Side-chain edits in a nanobody designed against an Fe-S hydro-lyase domain protein

The target is the Fe-S hydro-lyase tartrate dehydratase beta-type catalytic domain-containing protein from an Actinomycetota bacterium.

Target sequence: MKKLKLAADKDIRSLTAGEWIELDGELIVMRDAAHKRLFSSSDPASELPISLKEKIIFYAGPTSGFVNGKGVIGPTTSARMDRYVEPMLKLGVKGFLGKGPRGKQLNRLMADNKAVYFVTAGGAAALLSKYVKEVKVLAYEDLGPEAVLSVCVEGFPAMVATDSQGRSIFEISSS

Starting nanobody, numbered sequentially: QVQLQESGGGLVQAGGSLRLSCAASGNITFTNFAGWYRQAPGKEREFVAAILFFGDTEYADSVKGRFTISRDNAKNTVYLQMNSLKPEDTAVYYCASGSLKYWGQGTQVTVSS

Here is the predicted structure of the unmutated complex.
Amino acid sequence: MKKLKLAADKDIRSLTAGEWIELDGELIVMRDAAHKRLFSSSDPASELPISLKEKIIFYAGPTSGFVNGKGVIGPTTSARMDRYVEPMLKLGVKGFLGKGPRGKQLNRLMADNKAVYFVTAGGAAALLSKYVKEVKVLAYEDLGPEAVLSVCVEGFPAMVATDSQGRSIFEISSS
Amino acid sequence: QVQLQESGGGLVQAGGSLRLSCAASGNITFTNFAGWYRQAPGKEREFVAAILFFGDTEYADSVKGRFTISRDNAKNTVYLQMNSLKPEDTAVYYCASGSLKYWGQGTQVTVSS
């Protein structure tokens, strides 16, 4: 099984749709309300206390047991954030992690920007918690469950859903 | 030699049901990923349903609520239960393993009005 070290990594562009991998490093957790607030800002590039350049966005939030940065974080339906993919790519984001199929244009956006969309298991969020080593609140703490988090993972299981060539496990209609 | 074999297709009236099966042989396993895809005449092959590691399922919007993917790891078999079938579900249905390198030969589903 291939390991991907997020901090050092030019290898994301060699990944192929359908490949199972383990992720090591930092994921930036953001869902619906955090995306909305970021892109309602007059200057999204300087809105957060860290740069999103070369980061992986994890479309996720706490499950029912999450209190004060403790508990389980699981993926959420990622298609709801489709309208924010292109703006995120303009901020230098290199990949996205979530669950479920995306809109038709995602595959082209991944290819044009040499970025990757990964999926992970939502129904087994408790099993995923053993791969999360550290959680920090980065921003938007007033959003509670939808605060922006930095999550450090080790051995976190994921599958390449759309690779940097635009090939997708959810859409095989390339002529 | 690796084989995926679909079965369970046929002719059915609108509103009816069918259950498709796909058995894998050789070293192919459905443990991490199994998918169903379909291709109607004159159209591109499209995603229908997938079952991922830990048992998570994903569906195309056009079939959500009507189709159910499941897997039996002991039999190395994946299933597609298709309920409330519509004429637009008419297609050849294919199963696929992980990496999308291996495909079955397909099974025809025809839904008459």

All structures and effects described here come from a predictive model, not from measurement, and real binding may differ.

The first mutant is F53M+D56F+E58D+L100W. In the binder's CDR2, F53 rests against target W20, T120, P157 and A158, D56 hydrogen-bonds to the backbone of target G122 and G123, and E58 to that of target G100. In CDR3, L100 contacts target I169. Relative to the starting design, these edits greatly weaken the predicted association. The model cannot place the mutant reliably, and with so many contacts disturbed together, no single edit can be blamed.

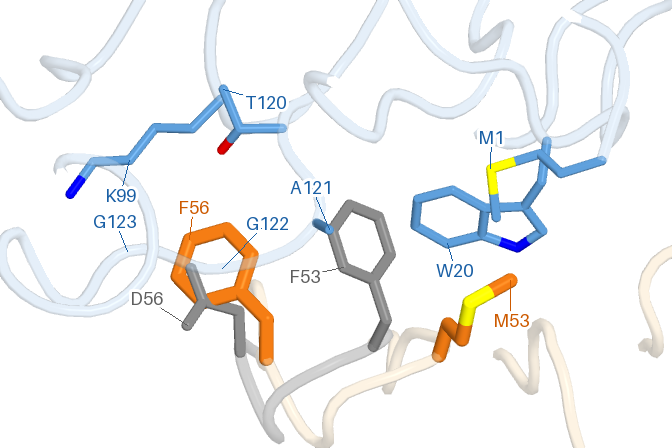
Binder edits D56F and F53M near target W20 and T120 to G123, with old side chains in gray, new ones in orange and target residues in blue. Throughout, dashed lines are the polar contacts of just the one model drawn; only those that persist from model to model count as bonds in the text.

The next mutant, N32M+D56H, changes a CDR1 asparagine lying against target W20 and the aspartate bonded to the target's glycines. Per the model, the pair probably lowers affinity sharply. No dependable binding mode emerges. A histidine ring may fit poorly against the glycine loop, although methionine could also be responsible.

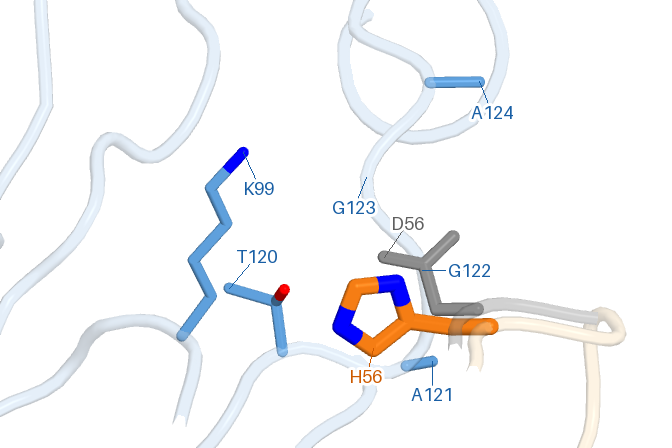
Binder edit D56H beside target T120 to A124.

F53G+F54P+G98E+S99K replaces two CDR2 phenylalanines: F53, in the patch around target W20, and F54, which contacts target A121, A124, L127 and P157. In CDR3, G98 has no stable partner and S99 only grazes target A17 and G18. In this variant, predicted recognition of the target is improved over the starting design, and it becomes the current lead. G53 makes only glancing contact, P54 meets target W20 and G122, and E98 stays free. The binder's K99 reaches target E19, a suitable partner for a positive charge. A less bulky CDR2 or the new lysine contact could explain the gain, but these edits are not separated.

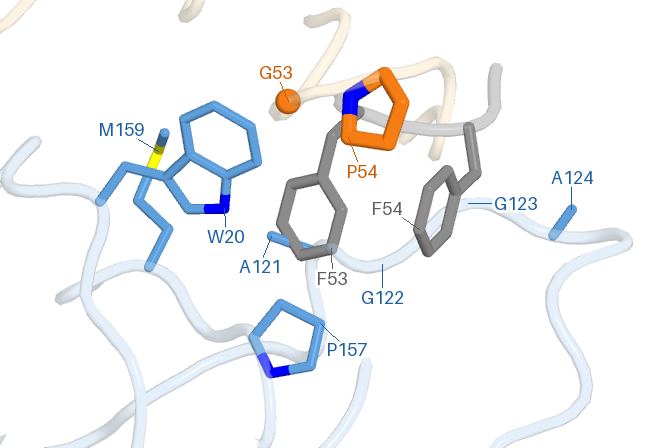
Binder edits F53G and F54P near target W20, A121 to A124, P157 and M159.

N32T+G53N+E58D+Y59F alters the binder's N32, against target W20, and G53, which skims W20, A121 and M159. It also changes E58, which touches target G100 and F170, and Y59, at the edge of target P101. Computationally, this mutant binds far less favorably than the current lead. Its placement is uncertain. Aspartate may be too short to keep the hydrogen bond to target G100, or asparagine may disturb the CDR2 turn.

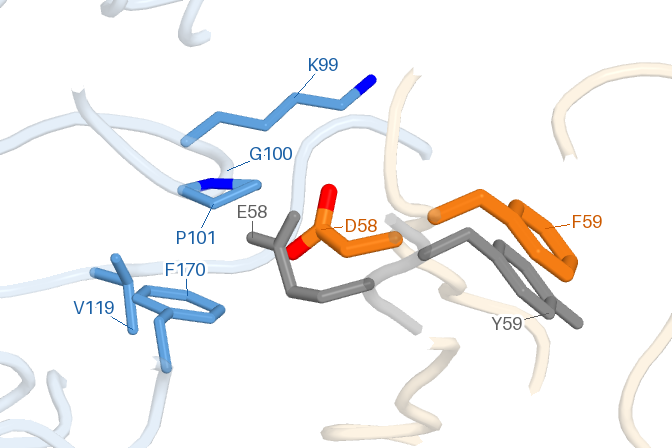
Binder edits E58D and Y59F near target G100, P101 and F170.

F33W enlarges the CDR1 phenylalanine that lies against target M159 and I169. Relative to the current lead, the edit markedly weakens the modelled association. The model settles on no reliable complex. Tryptophan is still aromatic and largely nonpolar, so the likely problem is that its double ring does not fit the space.

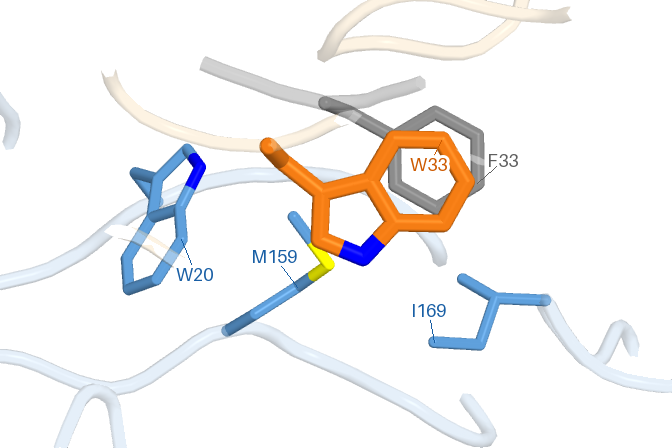
Binder edit F33W among target W20, M159 and I169.

F33P puts proline in place of the same ring, the binder's contact with target M159 and I169. Per the model, this probably reduces affinity a great deal. Again no trustworthy arrangement is found. Proline offers little reach toward these hydrophobic residues, and it also restricts the backbone and removes an amide hydrogen.

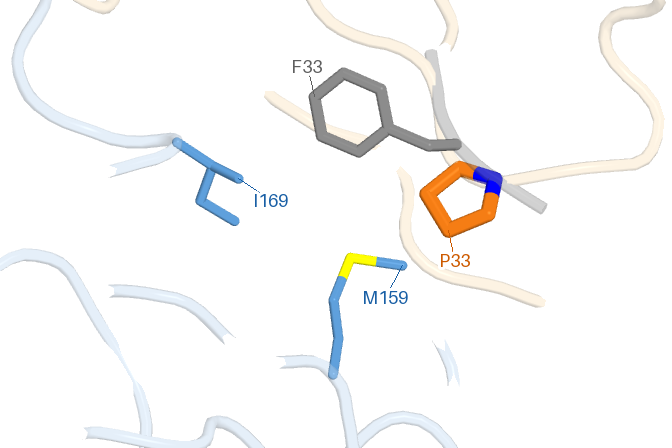
Binder edit F33P, superimposed on the earlier design's pose, with target M159 and I169.

D56K reverses the charge of a binder residue that, in the current lead, touches target A121 and G123 and hydrogen-bonds to the G123 backbone. In this variant, predicted recognition is much poorer. Lysine contacts target A121 and G122 and forms a hydrogen bond to T120, but the bond to G123 is gone. A long, positively charged side chain seems ill suited to this small-residue loop, even when it finds a polar partner.

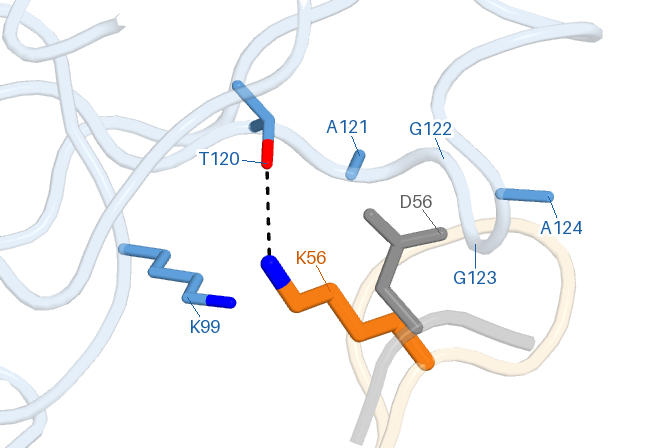
Binder edit D56K beside target T120 to A124.

L52Y+G53W+P54S+D56L remodels CDR2, where L52 contacts target V119 and M159, G53 skims target W20, P54 meets W20 and G122, and D56 bonds to G123. Computationally, the mutant binds unfavorably compared with the current lead. Y52 adds target A121 to its contacts, W53 lies against W20, and S54 hydrogen-bonds to the A121 backbone. However, L56 hardly reaches the loop, and the binder's E58 loses target F170. The added bulk may shift CDR2 away from its better position.

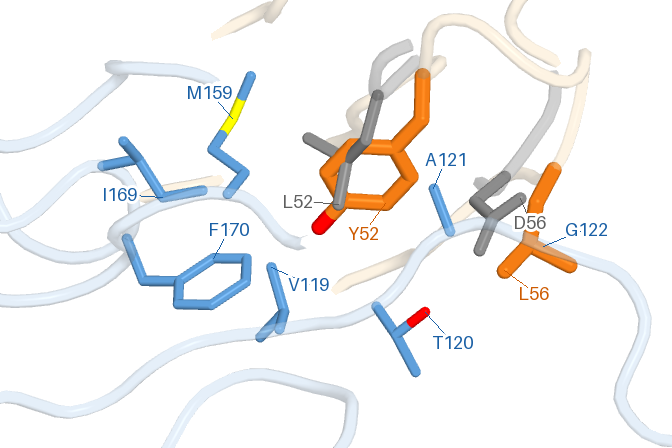
Binder edits L52Y and D56L near target V119 to G122, M159 and F170.

P54L exchanges the CDR2 proline that contacts target W20 and G122. Relative to the current lead, it weakens the predicted association. Yet leucine touches target W20, A121, G122, L127 and P157 and makes a backbone hydrogen bond with A121, while the binder's L52 loses target V119. The richer contacts do not explain the decline. Proline may matter more for shaping the loop than for what it touches.

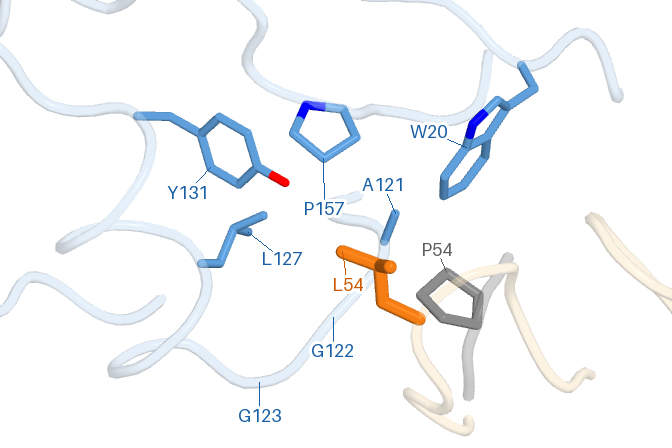
Binder edit P54L among target W20, A121, G122, L127 and P157.

F33I places a branched aliphatic residue where the binder's phenyl ring meets target M159 and I169. Per the model, affinity probably falls steeply. The mutant cannot be positioned with confidence. Since tryptophan and proline also fare badly here, the site appears to need the size and flat shape of phenylalanine, and hydrophobicity alone is insufficient.

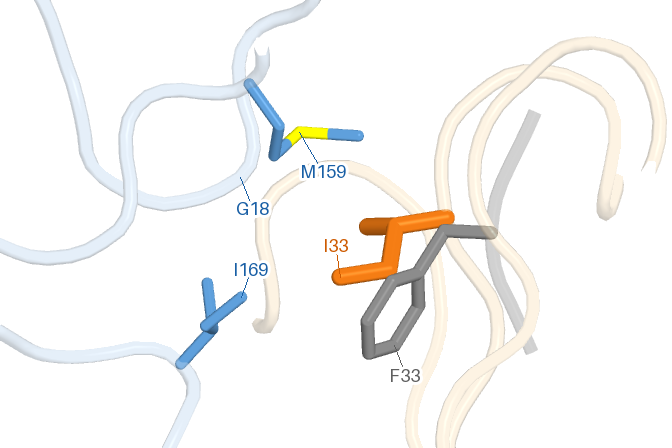
Binder edit F33I near target G18, M159 and I169.

L52T+P54I changes the binder's leucine against target V119 and M159 and its proline against target W20 and G122. In this variant, modelled recognition is poorer than in the current lead. T52 contacts target W20 and M159, and I54 contacts W20 and P157. The binder's K99 gains a backbone hydrogen bond with target G18, but D56 loses its hold on target G123. As with P54L, replacing proline may reshape CDR2, though threonine could contribute.

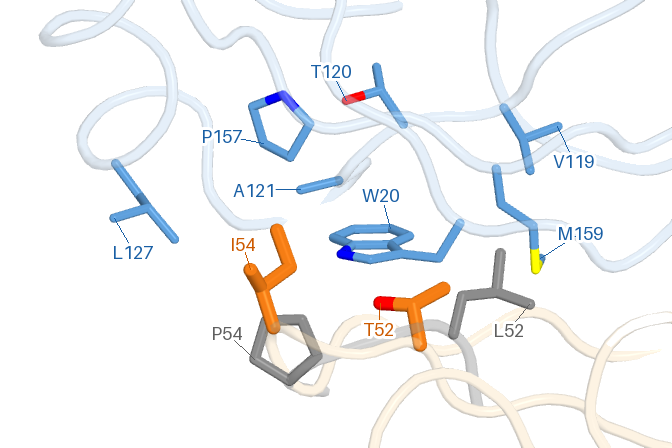
Binder edits P54I and L52T near target W20, V119, P157 and M159.

G53F+D56H restores the original ring where the binder's glycine skims target W20, and replaces the aspartate bonded to target G123. Computationally, this mutant binds much less favorably than the current lead. F53 lies against target W20 and H56 against A121 and G122, but the G123 bond disappears, P54 loses both its partners, and L52 leaves target V119. The two rings plausibly push their neighbors off the surface.

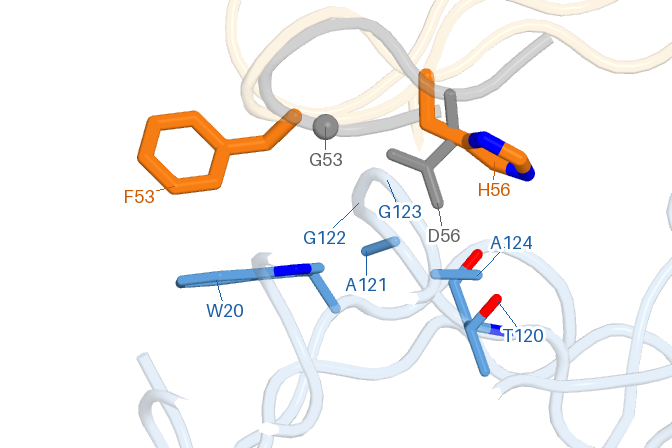
Binder edits D56H and G53F near target W20 and T120 to A124.

T31G+D56V removes a CDR1 threonine with no stable target contact, together with the aspartate that touches target A121 and bonds to G123. Relative to the current lead, the pair strengthens the predicted association, and both edits are carried forward. G31 remains out of contact, while V56 lies along target A121, G122 and G123. The binder's K99 gains the backbone bond with target G18, although L52 and P54 lose contacts. Compact valine may cover the loop without the cost of burying a charge, but an indirect effect of G31 cannot be excluded.

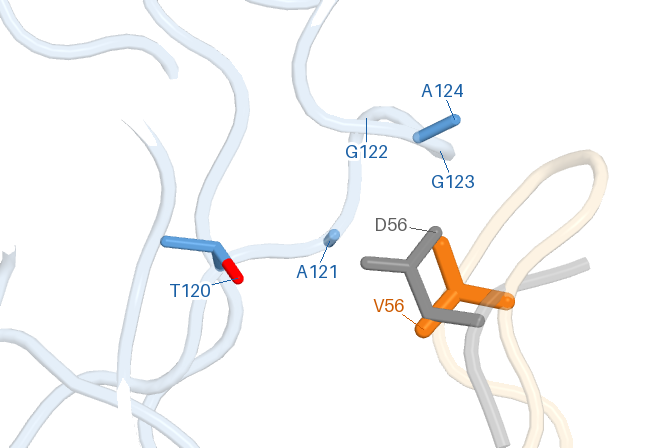
Binder edit D56V beside target T120 to A124.

L100T shortens the CDR3 leucine that rests on target I169. Per the model, this probably lowers affinity severely. No credible complex is obtained. Threonine is smaller and carries a hydroxyl group, so it likely leaves the nonpolar I169 side chain poorly covered.

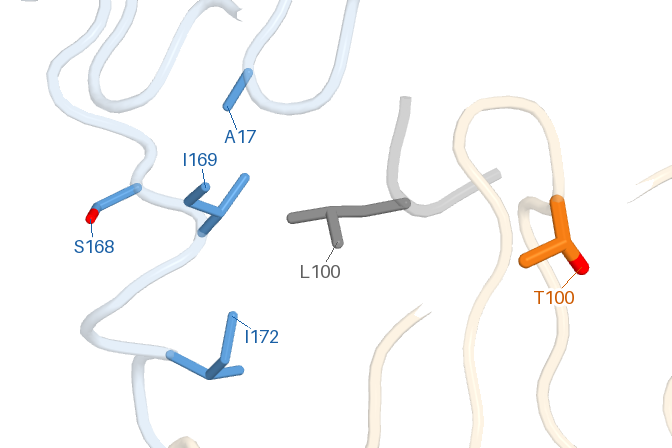
Binder edit L100T, superimposed on the earlier design's pose, near target A17, I169 and I172.

G53A+P54G alters the binder's glycine, which brushes target W20, A121 and M159, and its proline, now touching only W20. In this variant, predicted recognition is far poorer than in the current lead. A53 contacts target W20, but G54 has no lasting partner. Farther away, the binder's F33 loses target I169 and W103 loses target I172. This suggests that changing the turn's conformational preferences unsettles the wider interface.

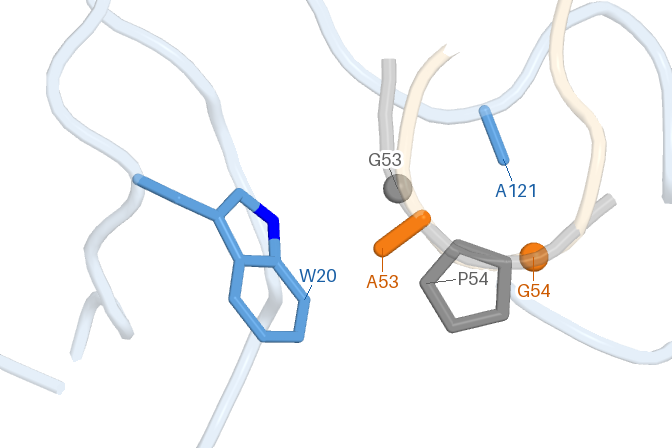
Binder edits G53A and P54G near target W20 and A121.

N32L+L100E changes the binder's contacts with target W20 and I169, respectively. Computationally, the mutant binds very unfavorably compared with the current lead. The model gives it no reliable position. A carboxylate beside isoleucine is a poor match, consistent with the L100T result, although the effect of leucine at position 32 is not isolated.

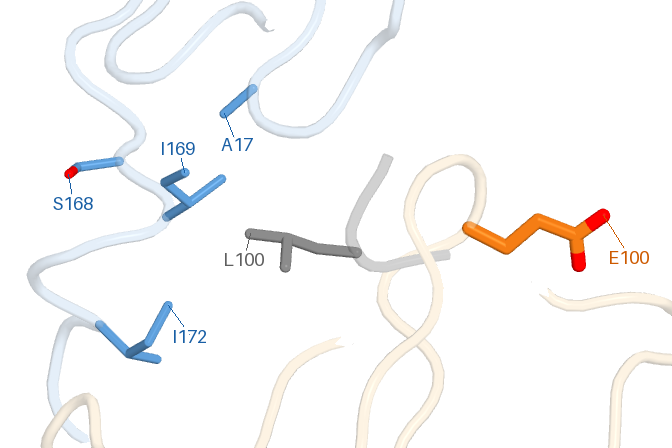
Binder edit L100E, superimposed on the earlier design's pose, near target A17, I169 and I172.

N32T, now made alone, replaces the CDR1 asparagine against target W20. It strengthens the modelled association relative to the current lead and is retained. Threonine keeps the W20 contact, and the binder's L52 regains target V119. Its methyl group may suit the indole ring better than an amide does. The earlier poor result with N32T therefore probably reflects its companion edits or the different background.

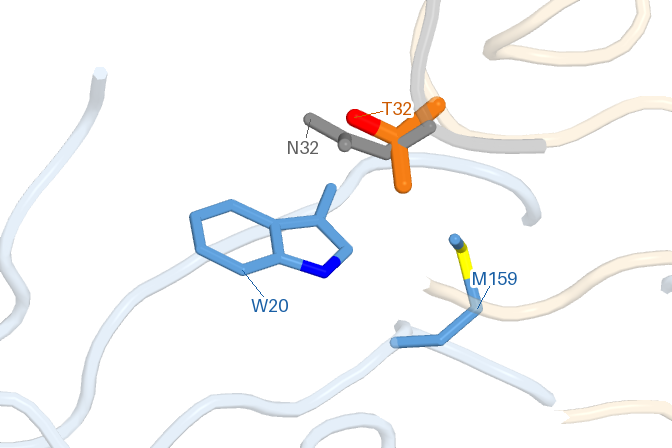
Binder edit N32T near target W20 and M159.

V56D returns aspartate to the binder position where valine contacts target A121 and G122. Per the model, this probably lowers affinity greatly. Aspartate recovers hydrogen bonds to the backbone of target G122 and G123, and E58 bonds to target G100. However, the binder's L52 loses target V119, E58 loses P101, and K99 loses its bond with G18. This single edit shows that valine is favored in this background, perhaps because the aspartate's bonds do not repay its desolvation and the contacts lost elsewhere.

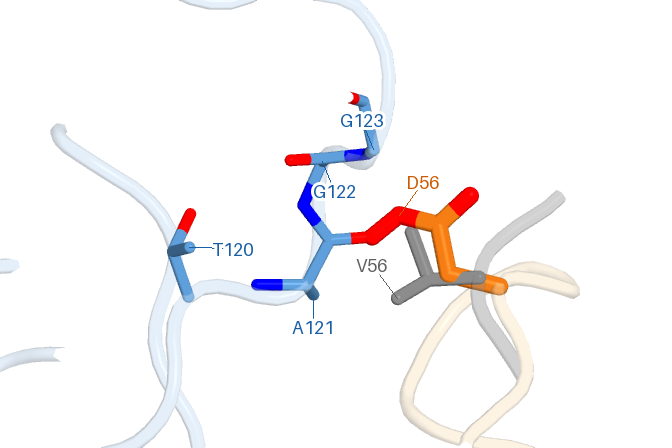
Binder edit V56D beside target T120 to G123.

The best design overall is thus T31G+N32T+F53G+F54P+D56V+G98E+S99K, which has a confidently modelled interface and is predicted to bind far better than the starting nanobody.

Final sequence: QVQLQESGGGLVQAGGSLRLSCAASGNITFGTFAGWYRQAPGKEREFVAAILGPGVTEYADSVKGRFTISRDNAKNTVYLQMNSLKPEDTAVYYCASEKLKYWGQGTQVTVSS

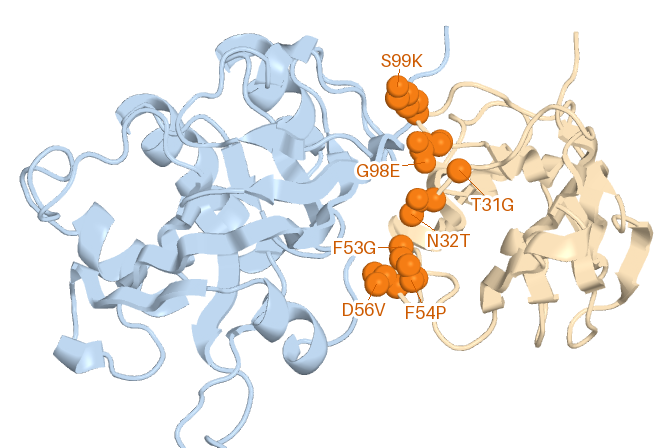
The whole final complex, with the target in pale blue, the binder in pale orange and side chains that differ from the start as orange spheres.

The predictions favor a binder that covers the target's hydrophobic patch at M159, I169, F170 and I172 with well-fitted nonpolar side chains. Phenylalanine at binder position 33 and leucine at 100 have the clearest support, since every replacement tried does much worse. The framework completes this cover, though its residues are untested: Y37 hydrogen-bonds to the backbone of target I169, F47 meets F170, and R45 and W103 meet I172.

Around this patch, the model prefers threonine at binder position 32 against target W20 and compact valine at 56 against target A121 and G122. With evidence mostly from combined edits, it also favors a glycine-proline pair at 53 and 54, leucine at 52 against target V119, glutamate at 58 beside target P101 and F170, and lysine at 99 beside target T16, G18 and E19.

The changes predicted to be unfavorable are a different shape at binder position 33, a polar residue at 100, a charged or bulky side chain at 56, and loss of the proline at 54. Added contacts and hydrogen bonds are a poor guide by themselves, because several mutants gain them and are still expected to bind less well.